Designing a minibinder against a CBS domain-containing protein

The binder covered a mostly helical surface on a CBS domain-containing protein from Bacillaceae, where nonpolar side chains lay among polar and charged ones. All structures and outcomes here were computed rather than measured, so experiments might show different effects on binding.

Target sequence: MKVAEVMTADVDCCTPENSCTEAAVKMKDLDVGVIPICENEKLLGIITDRDIVVKGLANNLSGESSISKLMTNDVVSGTKEMSVEEAANIMSQHQIRRLPIVENDKLVGIVSLGDLAVSHQSDEKSGKTLENISVPAEPNK

Starting binder, 78 residues: SELYDAINELANAINNFNEDDPEDAEELRELLEIAEEILEEYEESGEEDEEVKEAKAILKAIINYAKERYSYRRYRHQ

Here is the predicted structure of the unmutated complex.
Amino acid sequence: MKVAEVMTADVDCCTPENSCTEAAVKMKDLDVGVIPICENEKLLGIITDRDIVVKGLANNLSGESSISKLMTNDVVSGTKEMSVEEAANIMSQHQIRRLPIVENDKLVGIVSLGDLAVSHQSDEKSGKTLENISVPAEPNK
Amino acid sequence: SELYDAINELANAINNFNEDDPEDAEELRELLEIAEEILEEYEESGEEDEEVKEAKAILKAIINYAKERYSYRRYRHQ
């Protein structure tokens, strides 16, 4: 099974110029703790709710501060052609639950541990409680 | 299979986890122990089924995520 078969292709991103408040609102609305940061569809980094609290608020940065000051630029990503096993191994190795999917330098999707778990059980076990892990918010699924 | 059951139970416990409820932390700890034992048994069997390989990789990823993210003992260096 390939990542392209299970990934979410409609990815909601921030830009580096977005404020911490804008990123936090997006996290709240999508019910996620991490948002990709893109410019011209190119994946530049990620921002987490922990980044906003620990790197931002704890250092007296206002909610109007740019997320570019807080973001993580060294982002692990996968490909559409990657197997589910390969994607799961990467997520295990890096201890992440969401893997951005990149094609030709552009963010084309994102896959979560919940997406992988549901895909493995598609033989009549799909639709159980695992959807709550894989759904950061209804708009992404 | 036991791998599918472990994935389901652990994923559900993570999704419903309430940091304010100590019973949730104990349940997650117990499920992690069971999941690790199941994973070890499948690695010793040496099976080559592609679906088993996928399930093992998924279970490993969920275990590692849960131990890093939700273990209250991991919050304090021991």
């Amino acid at each position: 099974m390939k990542v392209a078969e299970v990934m979410t292709a409609d990815v909601d991103c921030c830009t580096p110029e977005n404020s911490c408040t804008e990123a936090a609102v997006k996290m709240k609305d999508l019910d996620v703790g991490v948002i990709p940061i893109c410019e011209n569809e190119k994946l530049l980094g990620i921002i987490t709710d922990r980044d906003i609290v620990v790197k931002g608020l704890a250092n007296n940065l206002s909610g109007e501060s740019s997320i570019s000051k807080l973001m993580t630029n060294d982002v692990v990503s996968g490909t559409k052609e990657m197997s589910v096993e390969e994607a799961a191994n990467i997520m295990s190795q890096h201890q992440i639950r969401r893997l951005p999917i990149v094609e030709n330098d552009k963010l084309v999707g994102i896959v979560s541990l919940g997406d992988l778990a549901v895909s493995h059980q598609s033989d009549e076990k799909s639709g159980k409680t695992l959807e709550n892990i894989s759904v950061p918010a209804e708009p992404n699924k | 299979s036991e791998l599918y059951d472990a994935i389901n139970e652990l994923a559900n416990a993570i999704n419903n986890f309430n940091e304010d409820d100590p019973e949730d932390a104990e349940e997650l700890r117990e499920l992690l122990e069971i999941a690790e034992e199941i994973l070890e048994e499948y690695e010793e069997s040496g099976e080559e089924d592609e679906e088993v390989k996928e399930a093992k990789a998924i279970l490993k990823a969920i275990i590692n995520y849960a131990k890093e993210r939700y273990s209250y003992r991991r919050y304090r260096h021991q």

Target residues are always labelled as such, and all others belong to the binder. On binder helix 1, Y4 hydrogen-bonded to target H120, I7 rested on target A117, and N8 hydrogen-bonded to target Q121. On helix 3, A57 met target E85, I58 lay against target V84, L116 and H120, and A61 and N64 engaged target S92. Farther along, Y65 contacted target R97 and L113, and E68 touched target Q95. Each variant was made from and compared with the reference, the best design so far, which was initially this one.

Introducing E54Y into helix 3 decreased predicted affinity. The glutamate had only grazed target M1, V84, E85 and H120, yet with tyrosine the binder could not be placed reliably. The ring may have been hard to accommodate there.

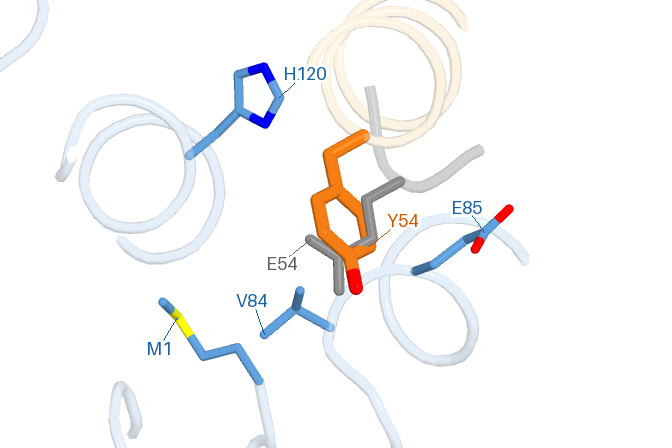
E54Y beside target M1, V84, E85 and H120, with the old side chain gray, the new one orange and target residues blue. These views use one predicted model apiece and draw its polar contacts as dashes; the text goes by what most predictions agree on, which may be fewer bonds.

With A61V in helix 3, the binder was expected to bind less strongly. Alanine had sat against target S92, and valine left the binding arrangement uncertain, suggesting little room for a branched side chain.

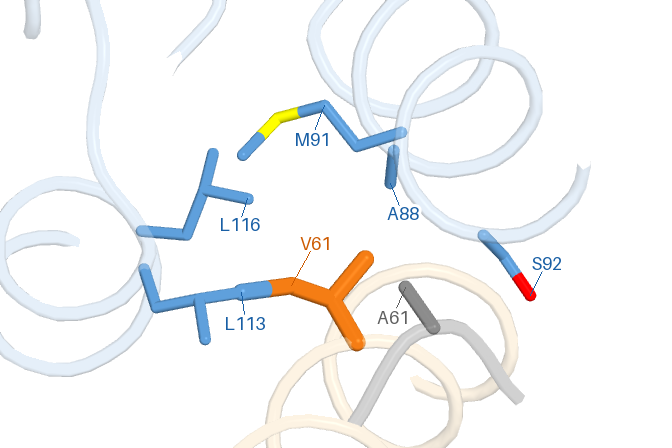
A61V with target A88, M91, S92, L113 and L116.

In the N15D/K53R variant, predicted recognition of the target was better. On helix 1, N15 had barely reached target I133, whereas D15 formed a salt bridge with target R97. On helix 3, R53 made no lasting contact where lysine had brushed target E85. The binder shifted, bringing E54 against target M1 and V84. The new charge pair was a plausible cause, although neither substitution was tested alone. Both were carried into the new reference.

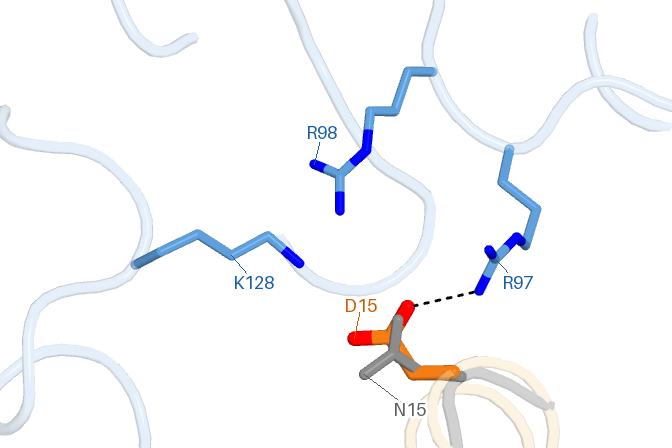
N15D near target R97, R98 and K128, with the old binder overlaid on the new pose.

Introducing E54D lowered the computed affinity. Glutamate had hydrogen-bonded to the backbone of target M1. In a shifted pose, the shorter aspartate lost that bond and lay against target V84 and H120, close to target E85, whose like charge probably repelled it.

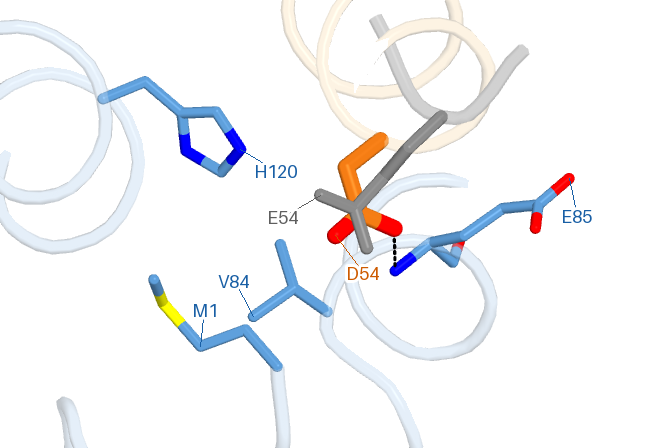
E54D among target M1, V84, E85 and H120.

Edited by N12F/Y70F, in helices 1 and 3, the binder was predicted to bind about as strongly. N12 had lacked a stable contact, Y70 had only skimmed target R97, and neither phenylalanine engaged the target steadily. The reference stayed unchanged.

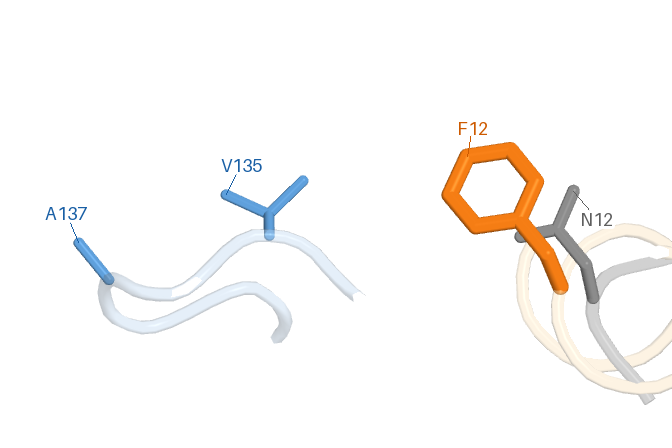
N12F with target V135 and A137.

In the E54Q/A61L variant, modelled recognition was far poorer. E54 had bonded to target M1 and A61 had nestled against target A88 and S92, but now no dependable pose emerged. Crowding by leucine would fit the valine result, though removing the charge at position 54 could also have mattered.

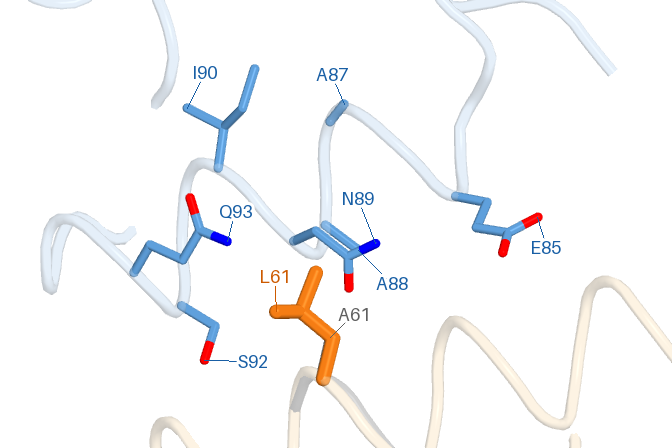
A61L overlaid on the earlier design's pose, near target A88, N89 and S92.

Introducing I7Q into helix 1 decreased predicted affinity. Isoleucine had packed against target A117, while glutamine only brushed target A117 and H120 as the binder moved. A polar amide was presumably a poorer partner for the alanine's methyl group.

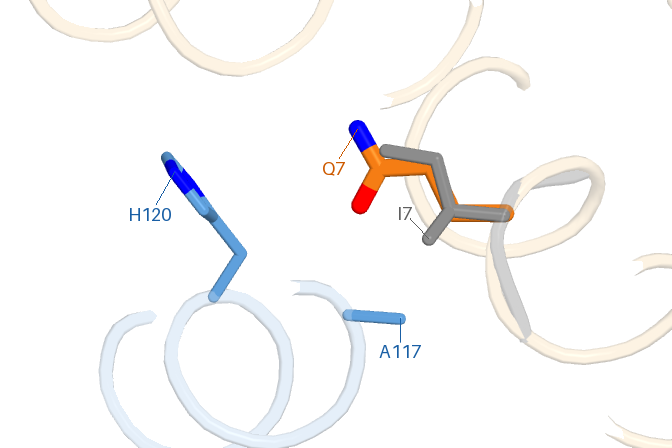
I7Q beside target A117 and H120, with the old binder overlaid on the new pose.

With I58Y in helix 3, the binder was expected to bind much less strongly. Isoleucine had fitted against the nonpolar target V84 and L116, and tyrosine yielded no credible placement. Its large, hydroxyl-tipped ring probably did not fit this patch.

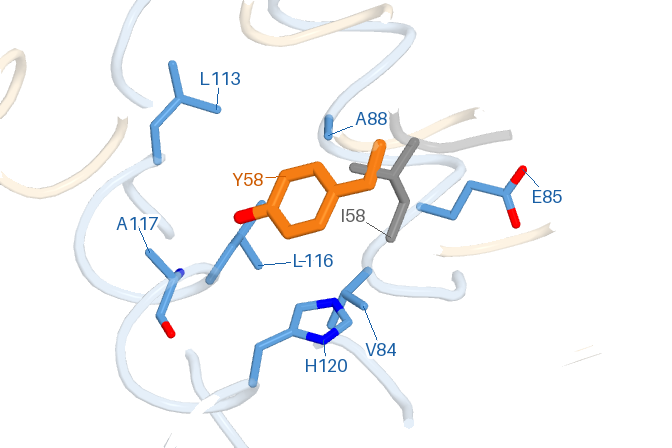
I58Y among target V84, A88, L116 and H120.

In the Y4N variant, predicted recognition was better. The helix 1 tyrosine had made only slight contact with target H120 in the reference, whereas asparagine hydrogen-bonded to both its backbone and its side chain. The compact amide apparently allowed a better seating: the binder shifted, R53 formed a salt bridge with target E85, and I58 regained contact with target H120. Y4N joined N15D/K53R in the reference.

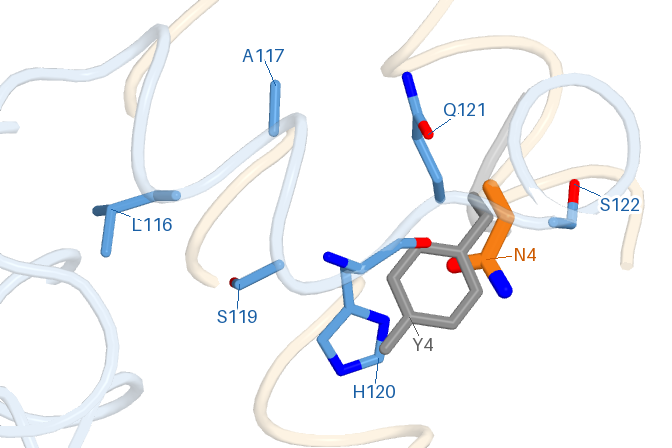
Y4N near target S119, H120 and Q121.

Introducing E54V/A61Q greatly decreased computed affinity. E54 had contacted target M1, V84, E85 and H120, and A61 had lain against target A88 and S92. The variant had no well-defined pose. Lost hydrogen bonding at position 54, added bulk at 61, or both could have been responsible.

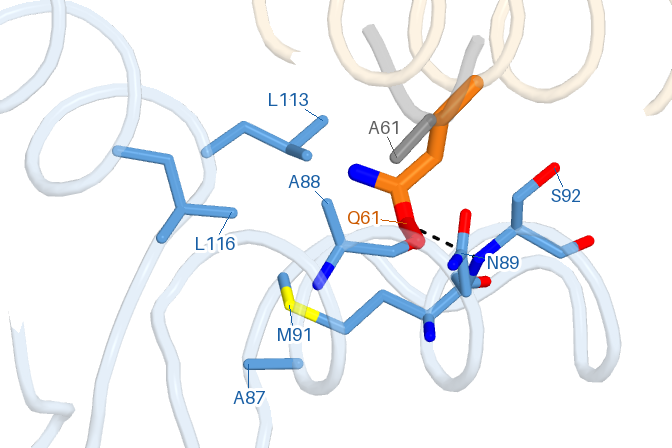
A61Q with target A88, M91, S92 and L113.

Edited by I58Q, the binder was predicted to bind far more weakly. Isoleucine had spanned target V84, L116 and H120, and with glutamine the complex could not be modelled with confidence. Burying an amide without hydrogen-bond partners is costly, which may explain the loss.

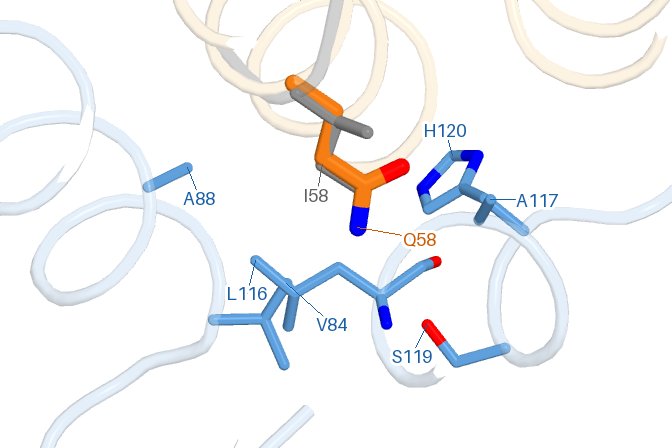
I58Q overlaid on the earlier design's pose, near target V84, L116 and H120.

In the S1Q/I58L variant, modelled recognition was much poorer. S1, in the terminal loop, had made no persistent contact, while I58 had occupied the nonpolar patch. No reliable pose remained. This hinted that shape mattered at position 58 even between isomers, although an effect of S1Q could not be excluded.

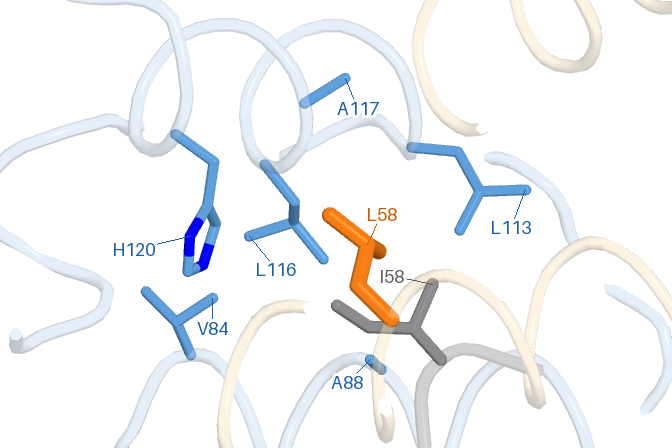
I58L among target V84, L113, L116 and H120.

Introducing A11L into helix 1 increased predicted affinity. Alanine had barely reached target A117, while leucine also extended to target R97, L113 and G114, still touching only lightly. Elsewhere, A61 gained contact with target L113 as Y65 lost it. Leucine may have filled spare space, though such faint contacts did not fully explain the gain. A11L was added to the reference.

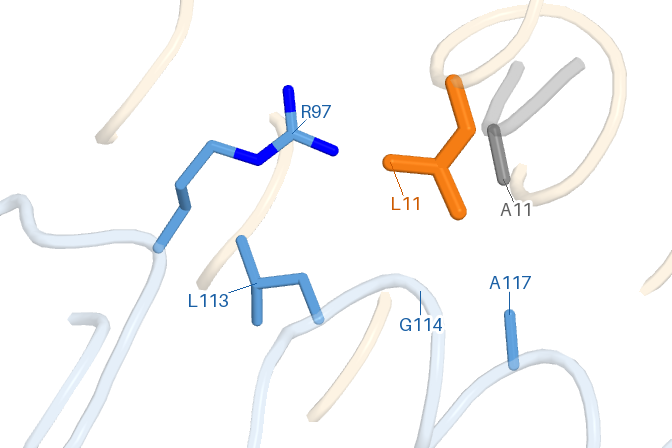
A11L beside target R97, L113, G114 and A117.

With E54W, the binder was expected to bind far less strongly. Tryptophan lay against target M1, V84, S119 and H120 but lacked glutamate's hydrogen bond to that histidine. A57 parted from target E85, I58 parted from target V84, and E51 approached the like-charged target D123. The large ring seemed to make its contacts at its neighbours' expense.

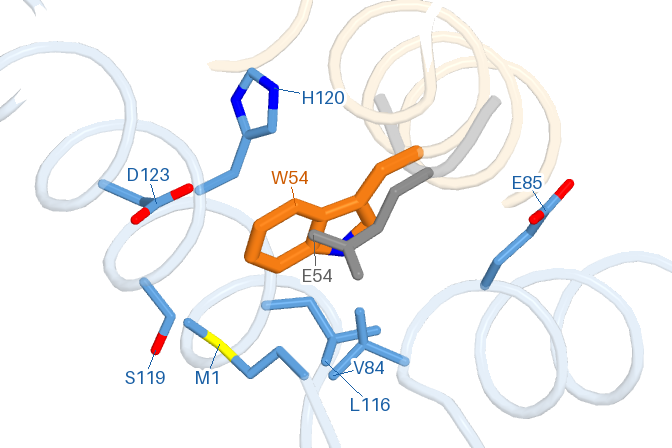
E54W with target M1, V84, S119, H120 and D123.

In the I7V/N64A variant, predicted recognition was essentially intact. Valine grazed target A117 and Q121 as isoleucine had. On helix 3, alanine replaced asparagine's hydrogen bonds to target S92 with simple packing. Those bonds were perhaps dispensable, or offset by gains such as a salt bridge between R69 and target D49. Neither substitution was kept.

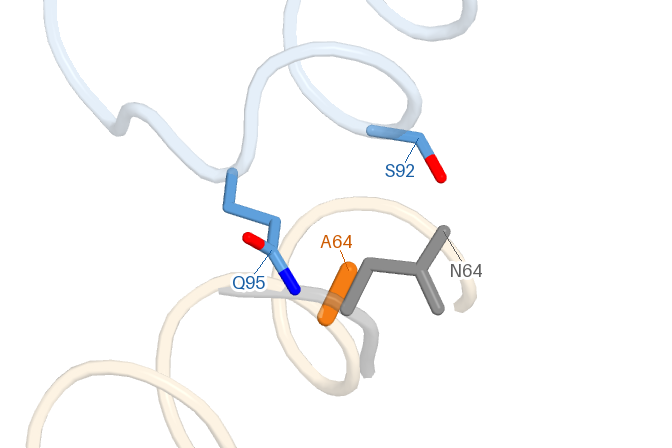
N64A beside target S92 and Q95.

Introducing Y65Q into helix 3 sharply reduced computed affinity. Tyrosine had covered target I96 and R97, but glutamine retained only the arginine contact. The binder moved and D15 lost its salt bridge, suggesting that the ring had helped hold that region in place.

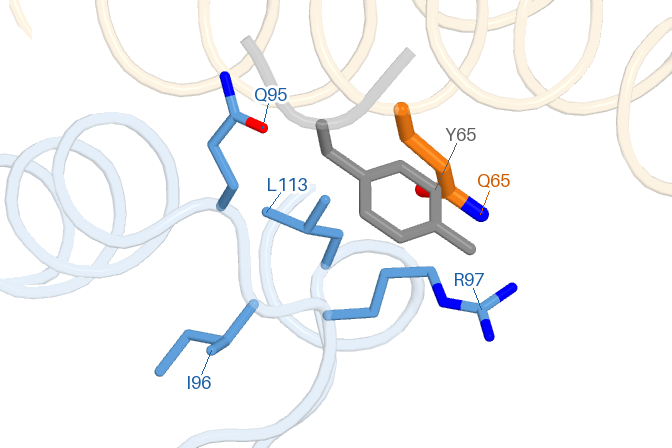
Y65Q near target Q95, I96, R97 and L113.

Edited by I14L in helix 1, the binder was predicted to bind about as strongly. Both side chains scarcely reached target R97, consistent with a peripheral position, and the reference was retained.

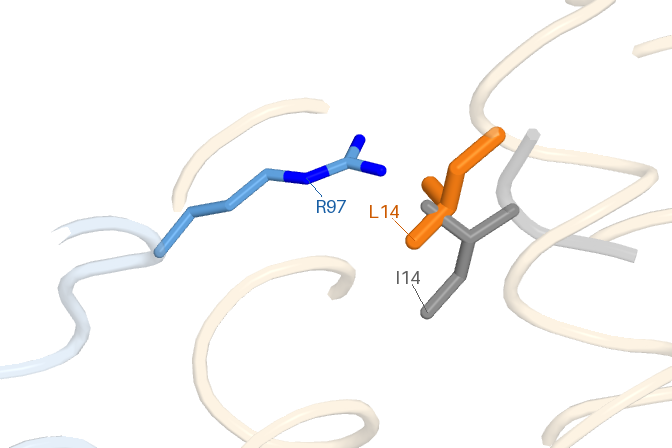
I14L beside target R97.

In the Y65H variant, modelled recognition was poorer. Histidine stayed against target R97 but, like glutamine, lost target I96. Its smaller, more polar ring probably replaced only part of tyrosine's packing surface.

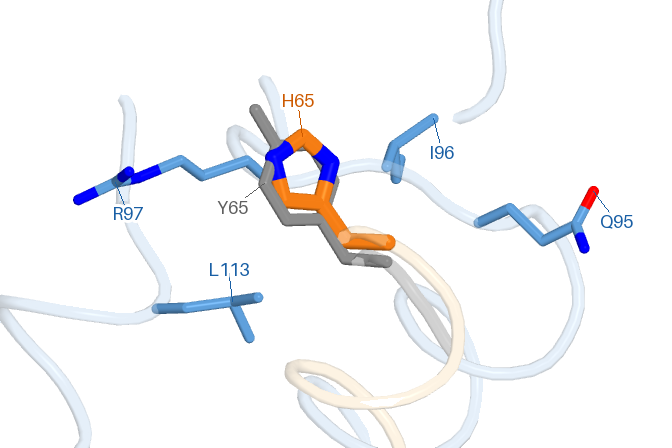
Y65H with target Q95, I96, R97 and L113.

Introducing Y65H/E68I into helix 3 greatly decreased predicted affinity. Histidine again missed target I96, while isoleucine touched target Q95 as glutamate had. Since Y65H alone had cost less, E68I appeared to add to the penalty, though the contacts did not show why.

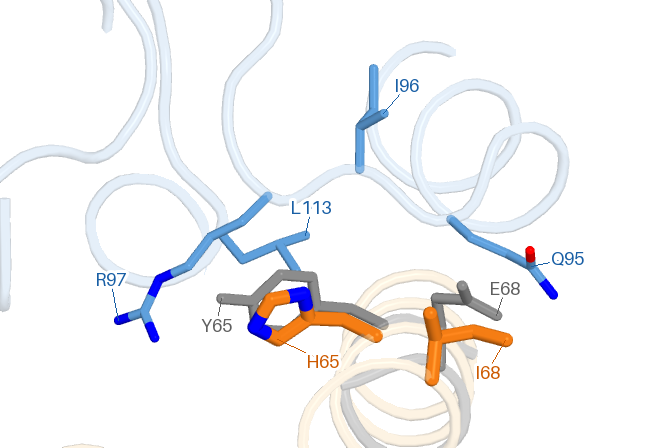
Y65H/E68I near target Q95, I96, R97 and L113.

The best design overall carried Y4N/A11L/N15D/K53R. It was predicted to bind far better than the starting design, and its interface was modelled with confidence.

Final sequence: SELNDAINELLNAIDNFNEDDPEDAEELRELLEIAEEILEEYEESGEEDEEVREAKAILKAIINYAKERYSYRRYRHQ

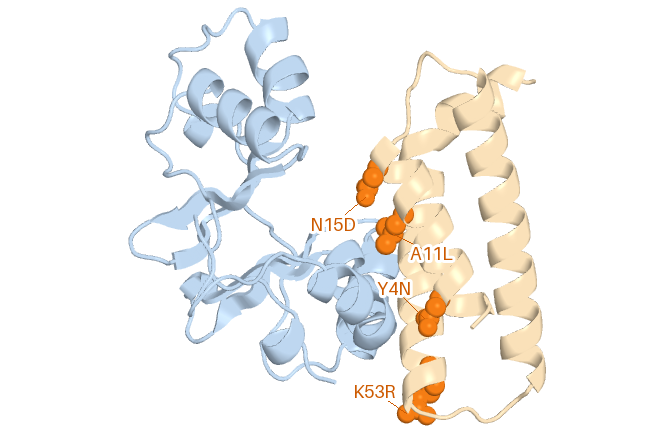
The final complex, with the target pale blue, the binder pale orange and side chains that differ from the start as orange spheres.

For this target, the predictions favored a closely fitted helix 3: isoleucine at 58 against target V84, L116 and H120, a small alanine at 61 against target M91, S92 and L113, and tyrosine at 65 across target I96 and R97. On helix 1, they favored nonpolar side chains at 7 and 11, with leucine preferred to alanine at 11.

Around this core, they favored polar partners: asparagine at 4 near target H120 and Q121, glutamate at 54 bonding to target H120, and probably glutamate at 68 beside target Q95. Aspartate at 15 and arginine at 53, tested only together, complemented target R97 and E85. The predictions argued against enlarging A61, replacing I58, making position 7 polar, exchanging Y65 for a smaller polar residue, or giving position 54 a shorter acid or an aromatic ring.